# Substitutions in a minibinder against a Clostridium family 96 carbohydrate-binding module

The binder covers a surface where strands bearing aliphatic and aromatic side chains meet loops that mix phenylalanines with charged and polar residues. This surface belongs to the target, a Clostridium protein containing a family 96 carbohydrate-binding module. The binder, a 73-residue minibinder, meets it mainly through helices 1 and 3. All structures and effects on binding described here come from computation, not experiment.

Target sequence: MKLISVYPSSISVISRRFNEENFYENKYLPVGNVTGNDSNVFRTLMMFDIKDKVLGTYNIKSASLNFCVEKNIYNSKKISGNKIFLNENKKEYNPLSVNWNNAPNFEYTGKFLIIESNKDQEFVSVDVFDIVKKWIDYYENNYGLTLTGIEDIENCISIFSYSRNRNKPYLSLEVE

Starting binder sequence: DDDDRFDRKFRWFIRIARRLIGGGDGGDSESSSSFMASLRRLYFRAKRLNKKDRRKALFKMFNKVLDFLVERR

Structure prediction before any mutation:
């Protein structure tokens, strides 16, 4: 039994308000909605190169996607915590040029995170076994994920850590 | 024309930052004033830049707001 950590091969942040801008490899990964009707909705796209890390012959027993929460803001009078939805991208995209206008369509995986804490540097985890197994079985269909938040309530935003410190997002794979 | 588009992006960005700062009560008002002053300085420097360097300034402003949000307790 062996544990493997797989880090993203790319991360891009996109924004509805800055719809033509690409925030490739940004040091923070915002997901959610900062302002209601004027809404600056943020989504984060990430890809994982599983083929080179798993060698194609491993039998996966479990898989989790892990994030470090740098900041979590929500209106506790309206909701009890932020929800971050995992959506599977359905087509290829260029992480260096993706923006709100050209982002790939995606399909909700049925997997989500609830973030209720305002504690700094809290790691959160979500089960992604079925997603990762599909990517291993069908490498050409691995277009990564789009993270979305609550987009219809003001100031529901989670900010995750990337690139600047040791708290990057990663897949934790248990293989044999 | 390009100047107008940049000004609209900046004003929108400032509005977002102000809403996020204004949601804090009992916070460090001196820190918030310093942050807004630094953001305004970046904006005025950026107005004199070509299109490519304006994009870099926008990226800097975006991360300054995120830094402030992350650092604020």
């Amino acid at each position: 039994m062996k544990l493997i950590s797989v880090y993203p091969s790319s991360i891009s942040v996109i924004s509805r308000r800055f719809n033509e801008e690409n925030f490739y490899e940004n040091k923070y990964l915002p997901v959610g909605n900062v302002t209601g009707n004027d809404s600056n909705v943020f989504r984060t796209l990430m890809m994982f190169d599983i083929k080179d890390k798993v060698l194609g012959t491993y039998n996966i027993k479990s898989a989790s996607l892990n994030f470090c929460v740098e900041k979590n803001i929500y209106n506790s009078k309206k909701i009890s915590g932020n929800k971050i939805f995992l959506n599977e991208n359905k087509k290829e995209y260029n992480p260096l040029s993706v923006n709100w206008n050209n982002a790939p369509n995606f399909e909700y995986t049925g997997k989500f995170l609830i973030i209720e804490s305002n504690k700094d540097q809290e790691f959160v985890s979500v089960d992604v076994f079925d997603i990762v197994k599909k990517w291993i079985d069908y490498y050409e269909n691995n277009y990564g994920l789009t993270l979305t938040g609550i987009e219809d309530i003001e100031n529901c935003i989670s900010i995750f850590s990337y690139s600047r410190n040791r708290n990057k997002p990663y897949l934790s794979l248990e293989v044999e | 024309d390009d100047d107008d588009r940049f000004d609209r992006k900046f004003r929108w960005f400032i509005r977002i930052a102000r809403r996020l700062i204004g949601g804090g009560d009992g916070g460090d008002s001196e820190s918030s004033s310093s942050f807004m002053a630094s953001l305004r300085r970046l904006y005025f420097r950026a107005k004199r830049l070509n299109k490519k360097d304006r994009r870099k300034a926008l990226f800097k402003m975006f991360n300054k707001v995120l830094d402030f949000l992350v650092e604020r307790r």

Each trial makes substitutions in the template, meaning the best design so far, and is compared with it.

## Trial 1: N63Q/V70L

The N63Q/V70L variant is predicted to bind far worse than the template. In the template's helix 3, N63 hydrogen-bonds to target N26 and touches K27, while V70 rests against target Y28 and E70. Both substitutions lengthen the side chain without changing its character, which may disturb a close fit. The variant has no reliable pose and is dropped.

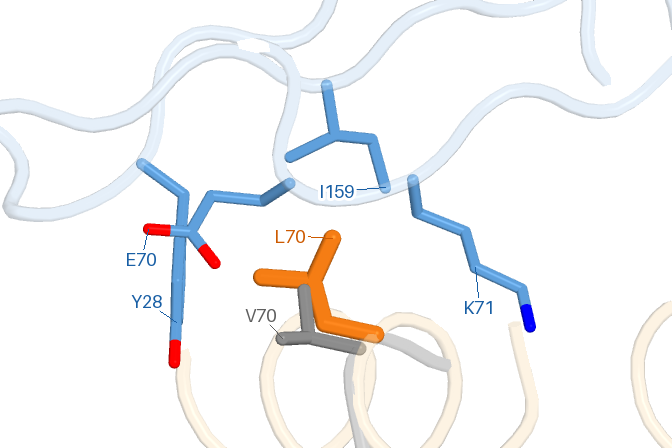
V70L, overlaid on the earlier design's pose, near target Y28, E70, K71 and I159, with the old side chain gray, the new one orange and target residues blue. The close-ups each come from a single predicted structure, whose polar contacts are dashed; the discussion ignores those that don't recur across predictions.

## Trial 2: K9Q/F62K/N63D

With K9Q/F62K/N63D installed, the binder is expected to be far inferior. K9 in helix 1 loses the charge that pairs with target E21. F62K puts a charge where a ring lies against target F23, N26 and F42, and N63D removes the side-chain hydrogen-bond donor beside target N26. Any of these could contribute, but the variant cannot be placed with confidence. The template stays.

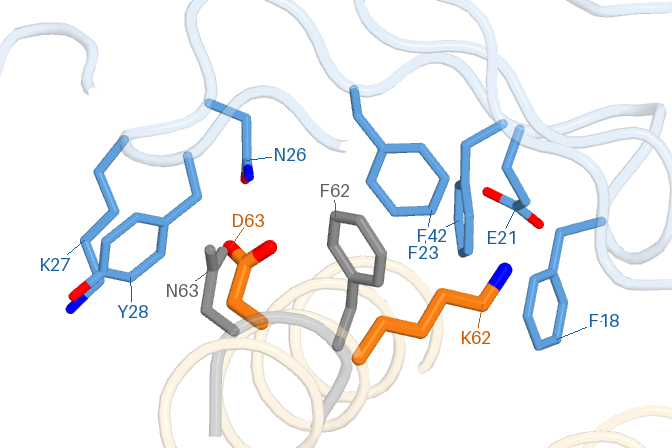
F62K/N63D, overlaid on the earlier design's pose, near target F23, N26, K27 and F42.

## Trial 3: L20R/L66F

In the model, L20R/L66F appears to compromise binding. Binder L20 in helix 1 contacts target V34, and L66 in helix 3 contacts target Y28 and P30. Arginine brings a charge to the first nonpolar site, and phenylalanine may be too bulky for the second. No dependable pose emerges to distinguish these explanations, and neither change is kept.

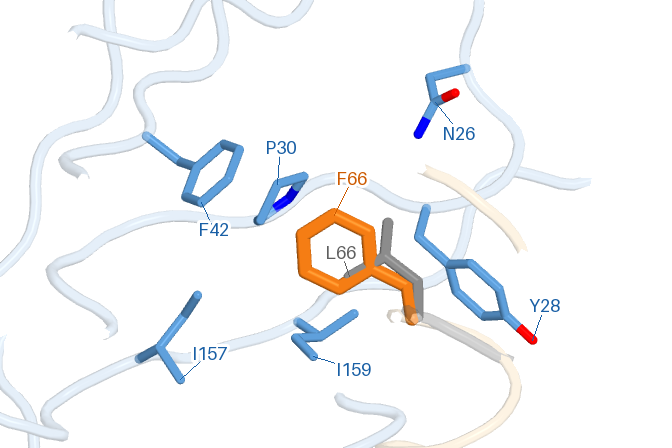
L66F with target Y28, P30, F42 and I159.

## Trial 4: R5T/F59Y/V70F

The R5T/F59Y/V70F variant is predicted to bind less tightly than the template. Threonine cannot reproduce the salt bridge from R5 in helix 1 to target E20. In helix 3, F59Y adds a hydroxyl to the ring lying against target F23 and N26, and V70F may crowd target Y28. The variant's placement is uncertain, and it is discarded.

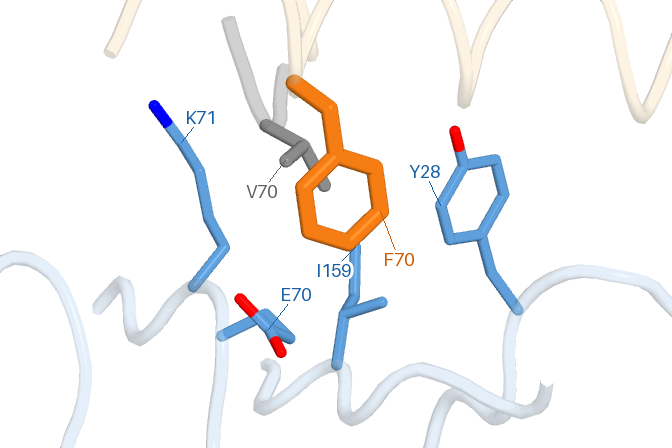
V70F with target Y28, E70, K71 and I159.

## Trial 5: N63G/V70I/E71Y

For N63G/V70I/E71Y, the prediction is much looser binding. Glycine removes the side chain that hydrogen-bonds to target N26 and tends to destabilize helices. Isoleucine enlarges binder position 70, while neighboring E71 has no steady target contact to lose. Without a trustworthy pose, the first two changes are only suspects. The template is retained.

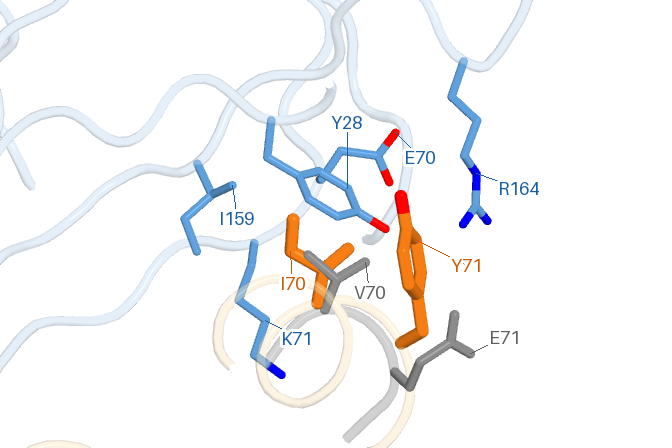
V70I/E71Y, overlaid on the earlier design's pose, near target Y28, E70, K71 and R164.

## Trial 6: R15S/F62M/D67R

Computed binding after R15S/F62M/D67R is weaker. Serine gives up the salt bridge from R15 in helix 1 to target D38, and methionine replaces the ring beside target F23 and F42. Binder D67 in helix 3 forms a salt bridge with target K27 and a hydrogen bond with Y28, so reversing its charge may introduce repulsion. The model settles on no clear pose, and the set is rejected.

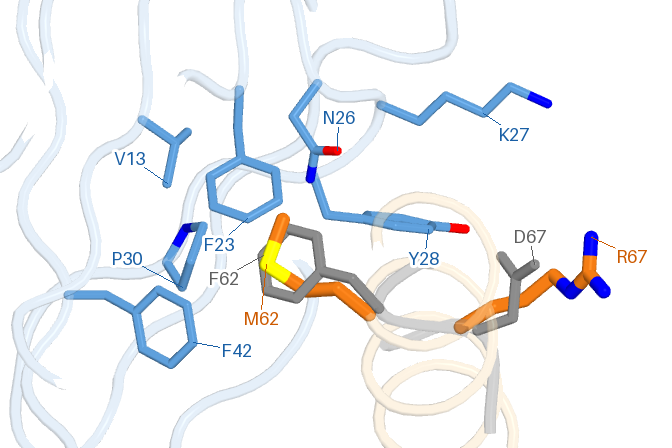
F62M/D67R with target F23, K27, Y28 and F42.

## Trial 7: W12E/N63D

The W12E/N63D variant binds far worse, according to the prediction. W12 in helix 1 lies against target R17. Glutamate might pair with that arginine, but the variant yields no credible pose. Every set that alters binder N63 has now fared badly, which suggests that its amide suits target N26, although no trial changes it alone. The template stands.

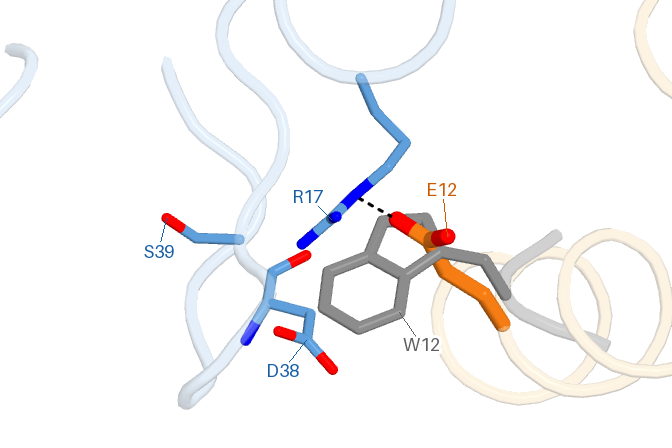
W12E with target R17, D38 and S39.

## Trial 8: W12S/L58V/D67E

With W12S/L58V/D67E installed, the modelled binder is markedly inferior. Serine removes the ring beside target R17. Valine shortens L58, which touches target E21, and is less favorable in a helix. D67E keeps the negative charge near target K27 but extends its reach. The pose is unresolved, the responsible change is unknown, and nothing carries forward.

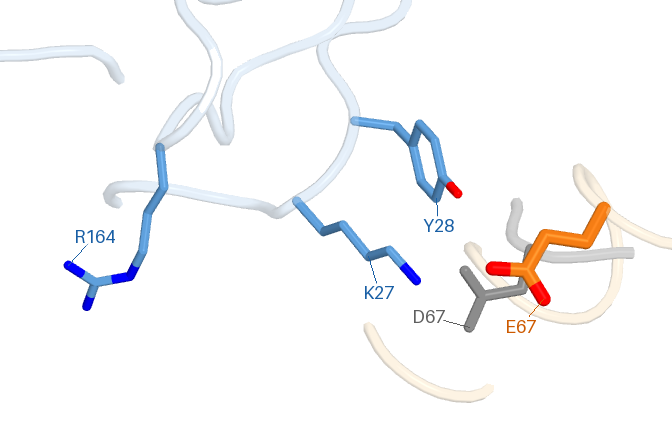
D67E with target K27, Y28 and R164.

## Trial 9: R15K/R73M

By computation, R15K/R73M appears to be about neutral. Binder K15 preserves the salt bridge with target D38, as suits a like-charged replacement. At the binder's tail, M73 loses the arginine's salt bridge with target D120, and the backbone hydrogen bond to target K71 passes from R72 to M73. The terminal salt bridge therefore seems dispensable. The template is unchanged.

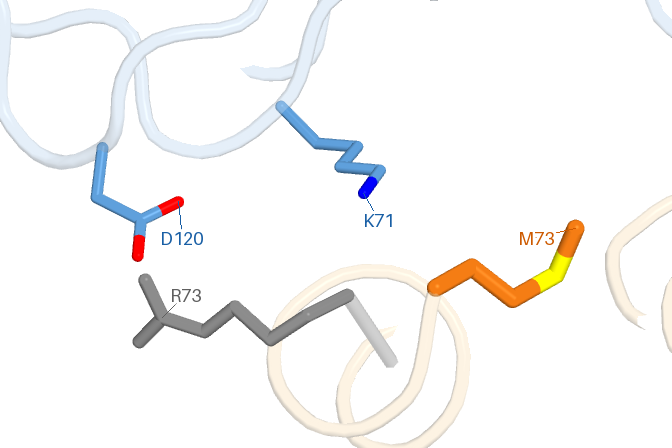
R73M with target K71 and D120.

## Trial 10: F13M/R19D

The F13M/R19D variant is expected to bind more tightly than the template. In helix 1, M13 retains the phenylalanine's contact with target F18, so an aromatic ring seems unnecessary here. Binder D19 still touches target T35 but gives up the salt bridge with D38. These contacts do not explain the gain. The variant becomes the template.

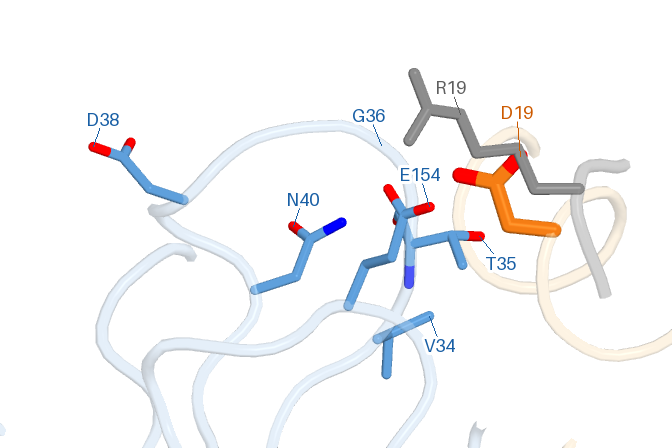
R19D with target V34, T35, D38 and N40.

## Trial 11: D19Y/L20Y

For D19Y/L20Y, predicted binding is much like the template's. Binder Y19 touches target N155 as well as T35. Y20 keeps the contact with target V34, reaches I73 and N155, and hydrogen-bonds to N155 and the V34 backbone. Binder L69 and V70 gain contact with target I159, while I16 loses F18. This edge accommodates large rings, but the added contacts bring no clear benefit, and the template stays.

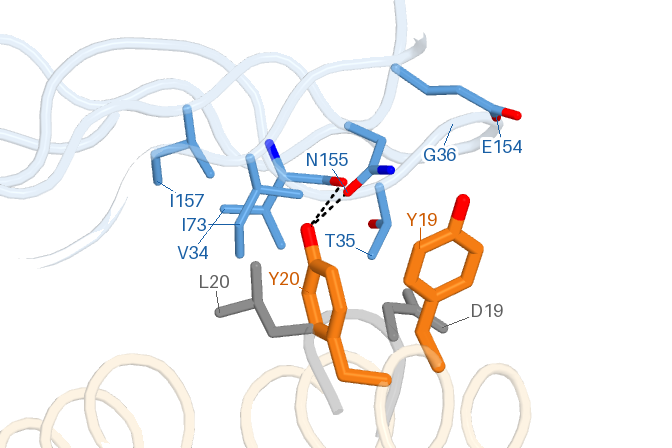
D19Y/L20Y with target V34, T35, I73 and N155.

## Trial 12: R55L/V70L

Modelled binding after R55L/V70L is much weaker. R55 in helix 3 forms a salt bridge with target E21 and a hydrogen bond to the N22 backbone, and a leucine side chain can supply neither. Binder position 70 is again enlarged beside target Y28. Either change could account for the lack of a convincing pose, and both are dropped.

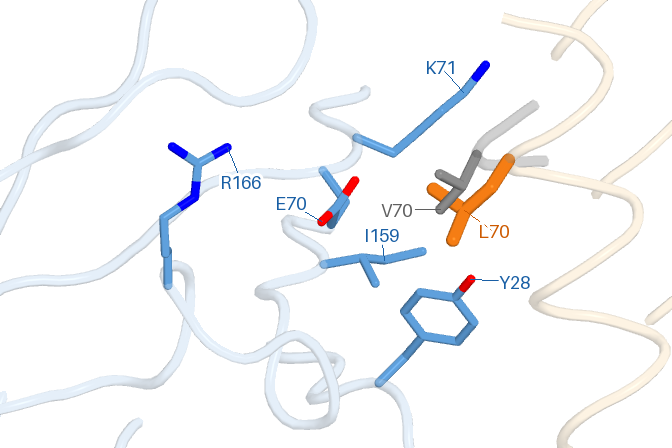
V70L with target Y28, E70, K71 and I159.

## Trial 13: K51V/L69A

The K51V/L69A variant is predicted to bind better. Position 51 in helix 3 has no steady target contact before or after. Binder L69 only grazes target K71 and I159, whereas A69 makes a backbone hydrogen bond to K71. Binder D19 gains contact with target V34 and D67 with K27, while R55 loses its bond to N22. A smaller residue may let the helix end settle closer, though an indirect effect of K51V is also possible. Both substitutions join the template.

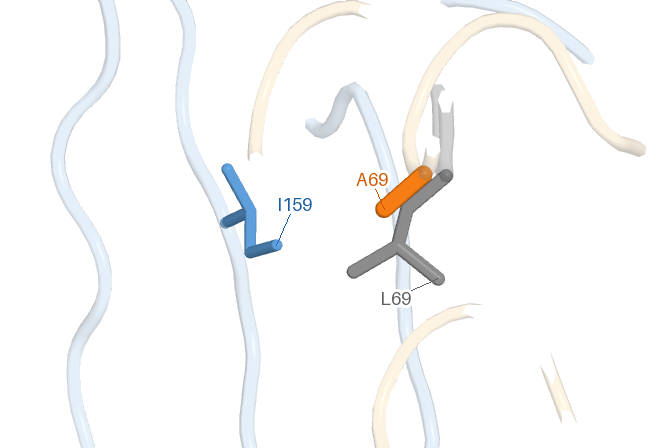
L69A with target I159.

## Trial 14: I16L/G23A/D67E

With I16L/G23A/D67E installed, the binder is expected to be superior. In helix 1, L16 contacts target V34 and F42 where isoleucine touched F18 and N40. Binder A23 reaches target I73 and N155, whereas glycine had no steady contact. E67 still touches target Y28 but loses the hydrogen bond to it and the salt bridge with K27.

Elsewhere, binder K9 gains a salt bridge with target E20, F62 reaches V13, and V70 reaches I159. Binder K9 and L58 leave target F18, and A69 loses its bond to K71. Better nonpolar fit and the helix preference of alanine may outweigh these losses. All three changes are kept, and the presence of D67E suggests that it was not by itself the problem in trial 8.

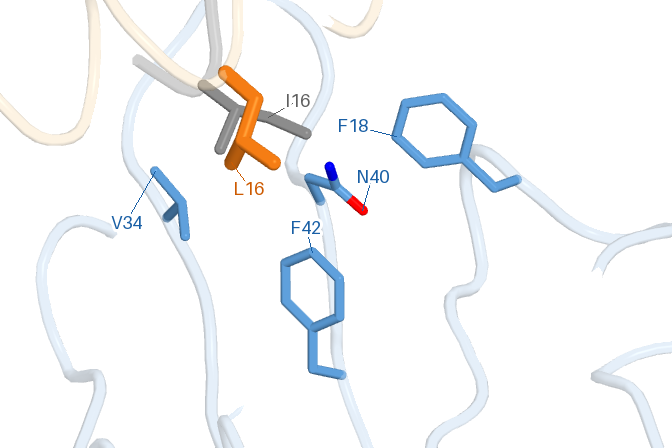
I16L with target F18, V34, N40 and F42.

## Trial 15: W12G/F59K

In the calculation, W12G/F59K appears to be roughly neutral. Binder G12 hardly reaches target R17 and F18, both of which tryptophan contacted. K59 keeps contact with target F23, perhaps through its aliphatic stem, but loses N26. Binder D19 gains a hydrogen bond to target N40, while L16 loses V34 and L58 loses E21. Neither ring seems essential in this template, so the tryptophan's removal may not explain trials 7 and 8. The template is retained.

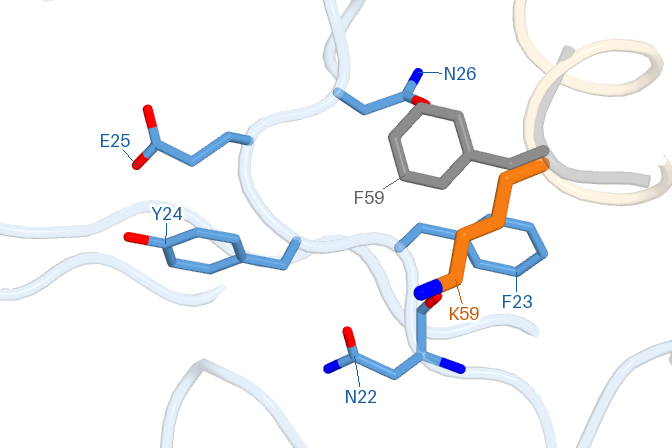
F59K with target F23, Y24, E25 and N26.

## Final design and what the target favors

The best design comes from trial 14 and carries F13M/I16L/R19D/G23A/K51V/D67E/L69A. It is predicted to bind far better than the starting design, with a confidently modelled interface.

Final binder sequence: DDDDRFDRKFRWMIRLARDLIGAGDGGDSESSSSFMASLRRLYFRAKRLNVKDRRKALFKMFNKVLEFAVERR

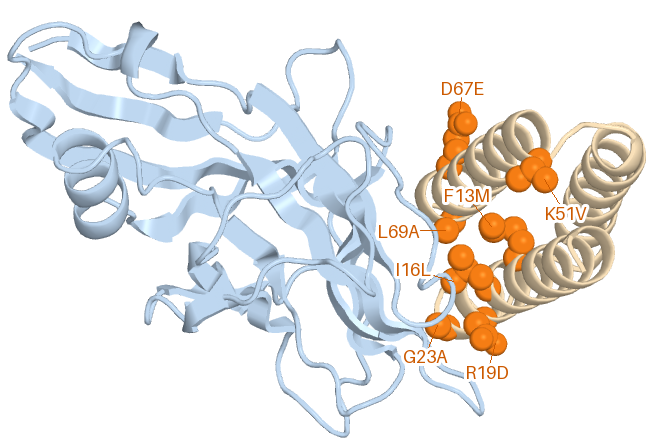
The final complex, with the target pale blue, the binder pale orange and side chains that differ from the start shown as orange spheres.

Because substitutions were always combined, preferences at single positions are inferences. On helix 3, the predictions favor keeping aromatic F62 against target V13, F23 and F42, the N63 amide beside target N26, and aliphatic L66 against target Y28 and P30. Compact V70 fits by target Y28 and I159. Positive K9 and R55 complement the acidic loop at target E20 and E21.

On helix 1, the favored design has nonpolar M13 against target F18, L16 against V34 and F42, L20 against V34, and small A23 by I73 and N155. An acid at binder position 67 and alanine at 69 complete helix 3. Binder positions 12, 19, 59 and 73 appear more tolerant, and the model does not reward extra contacts or salt bridges for their own sake.

The predictions argue against replacing binder F62 or N63, enlarging L66 or V70, removing the positive charge at 9 or 55, and introducing one at 20 or 67.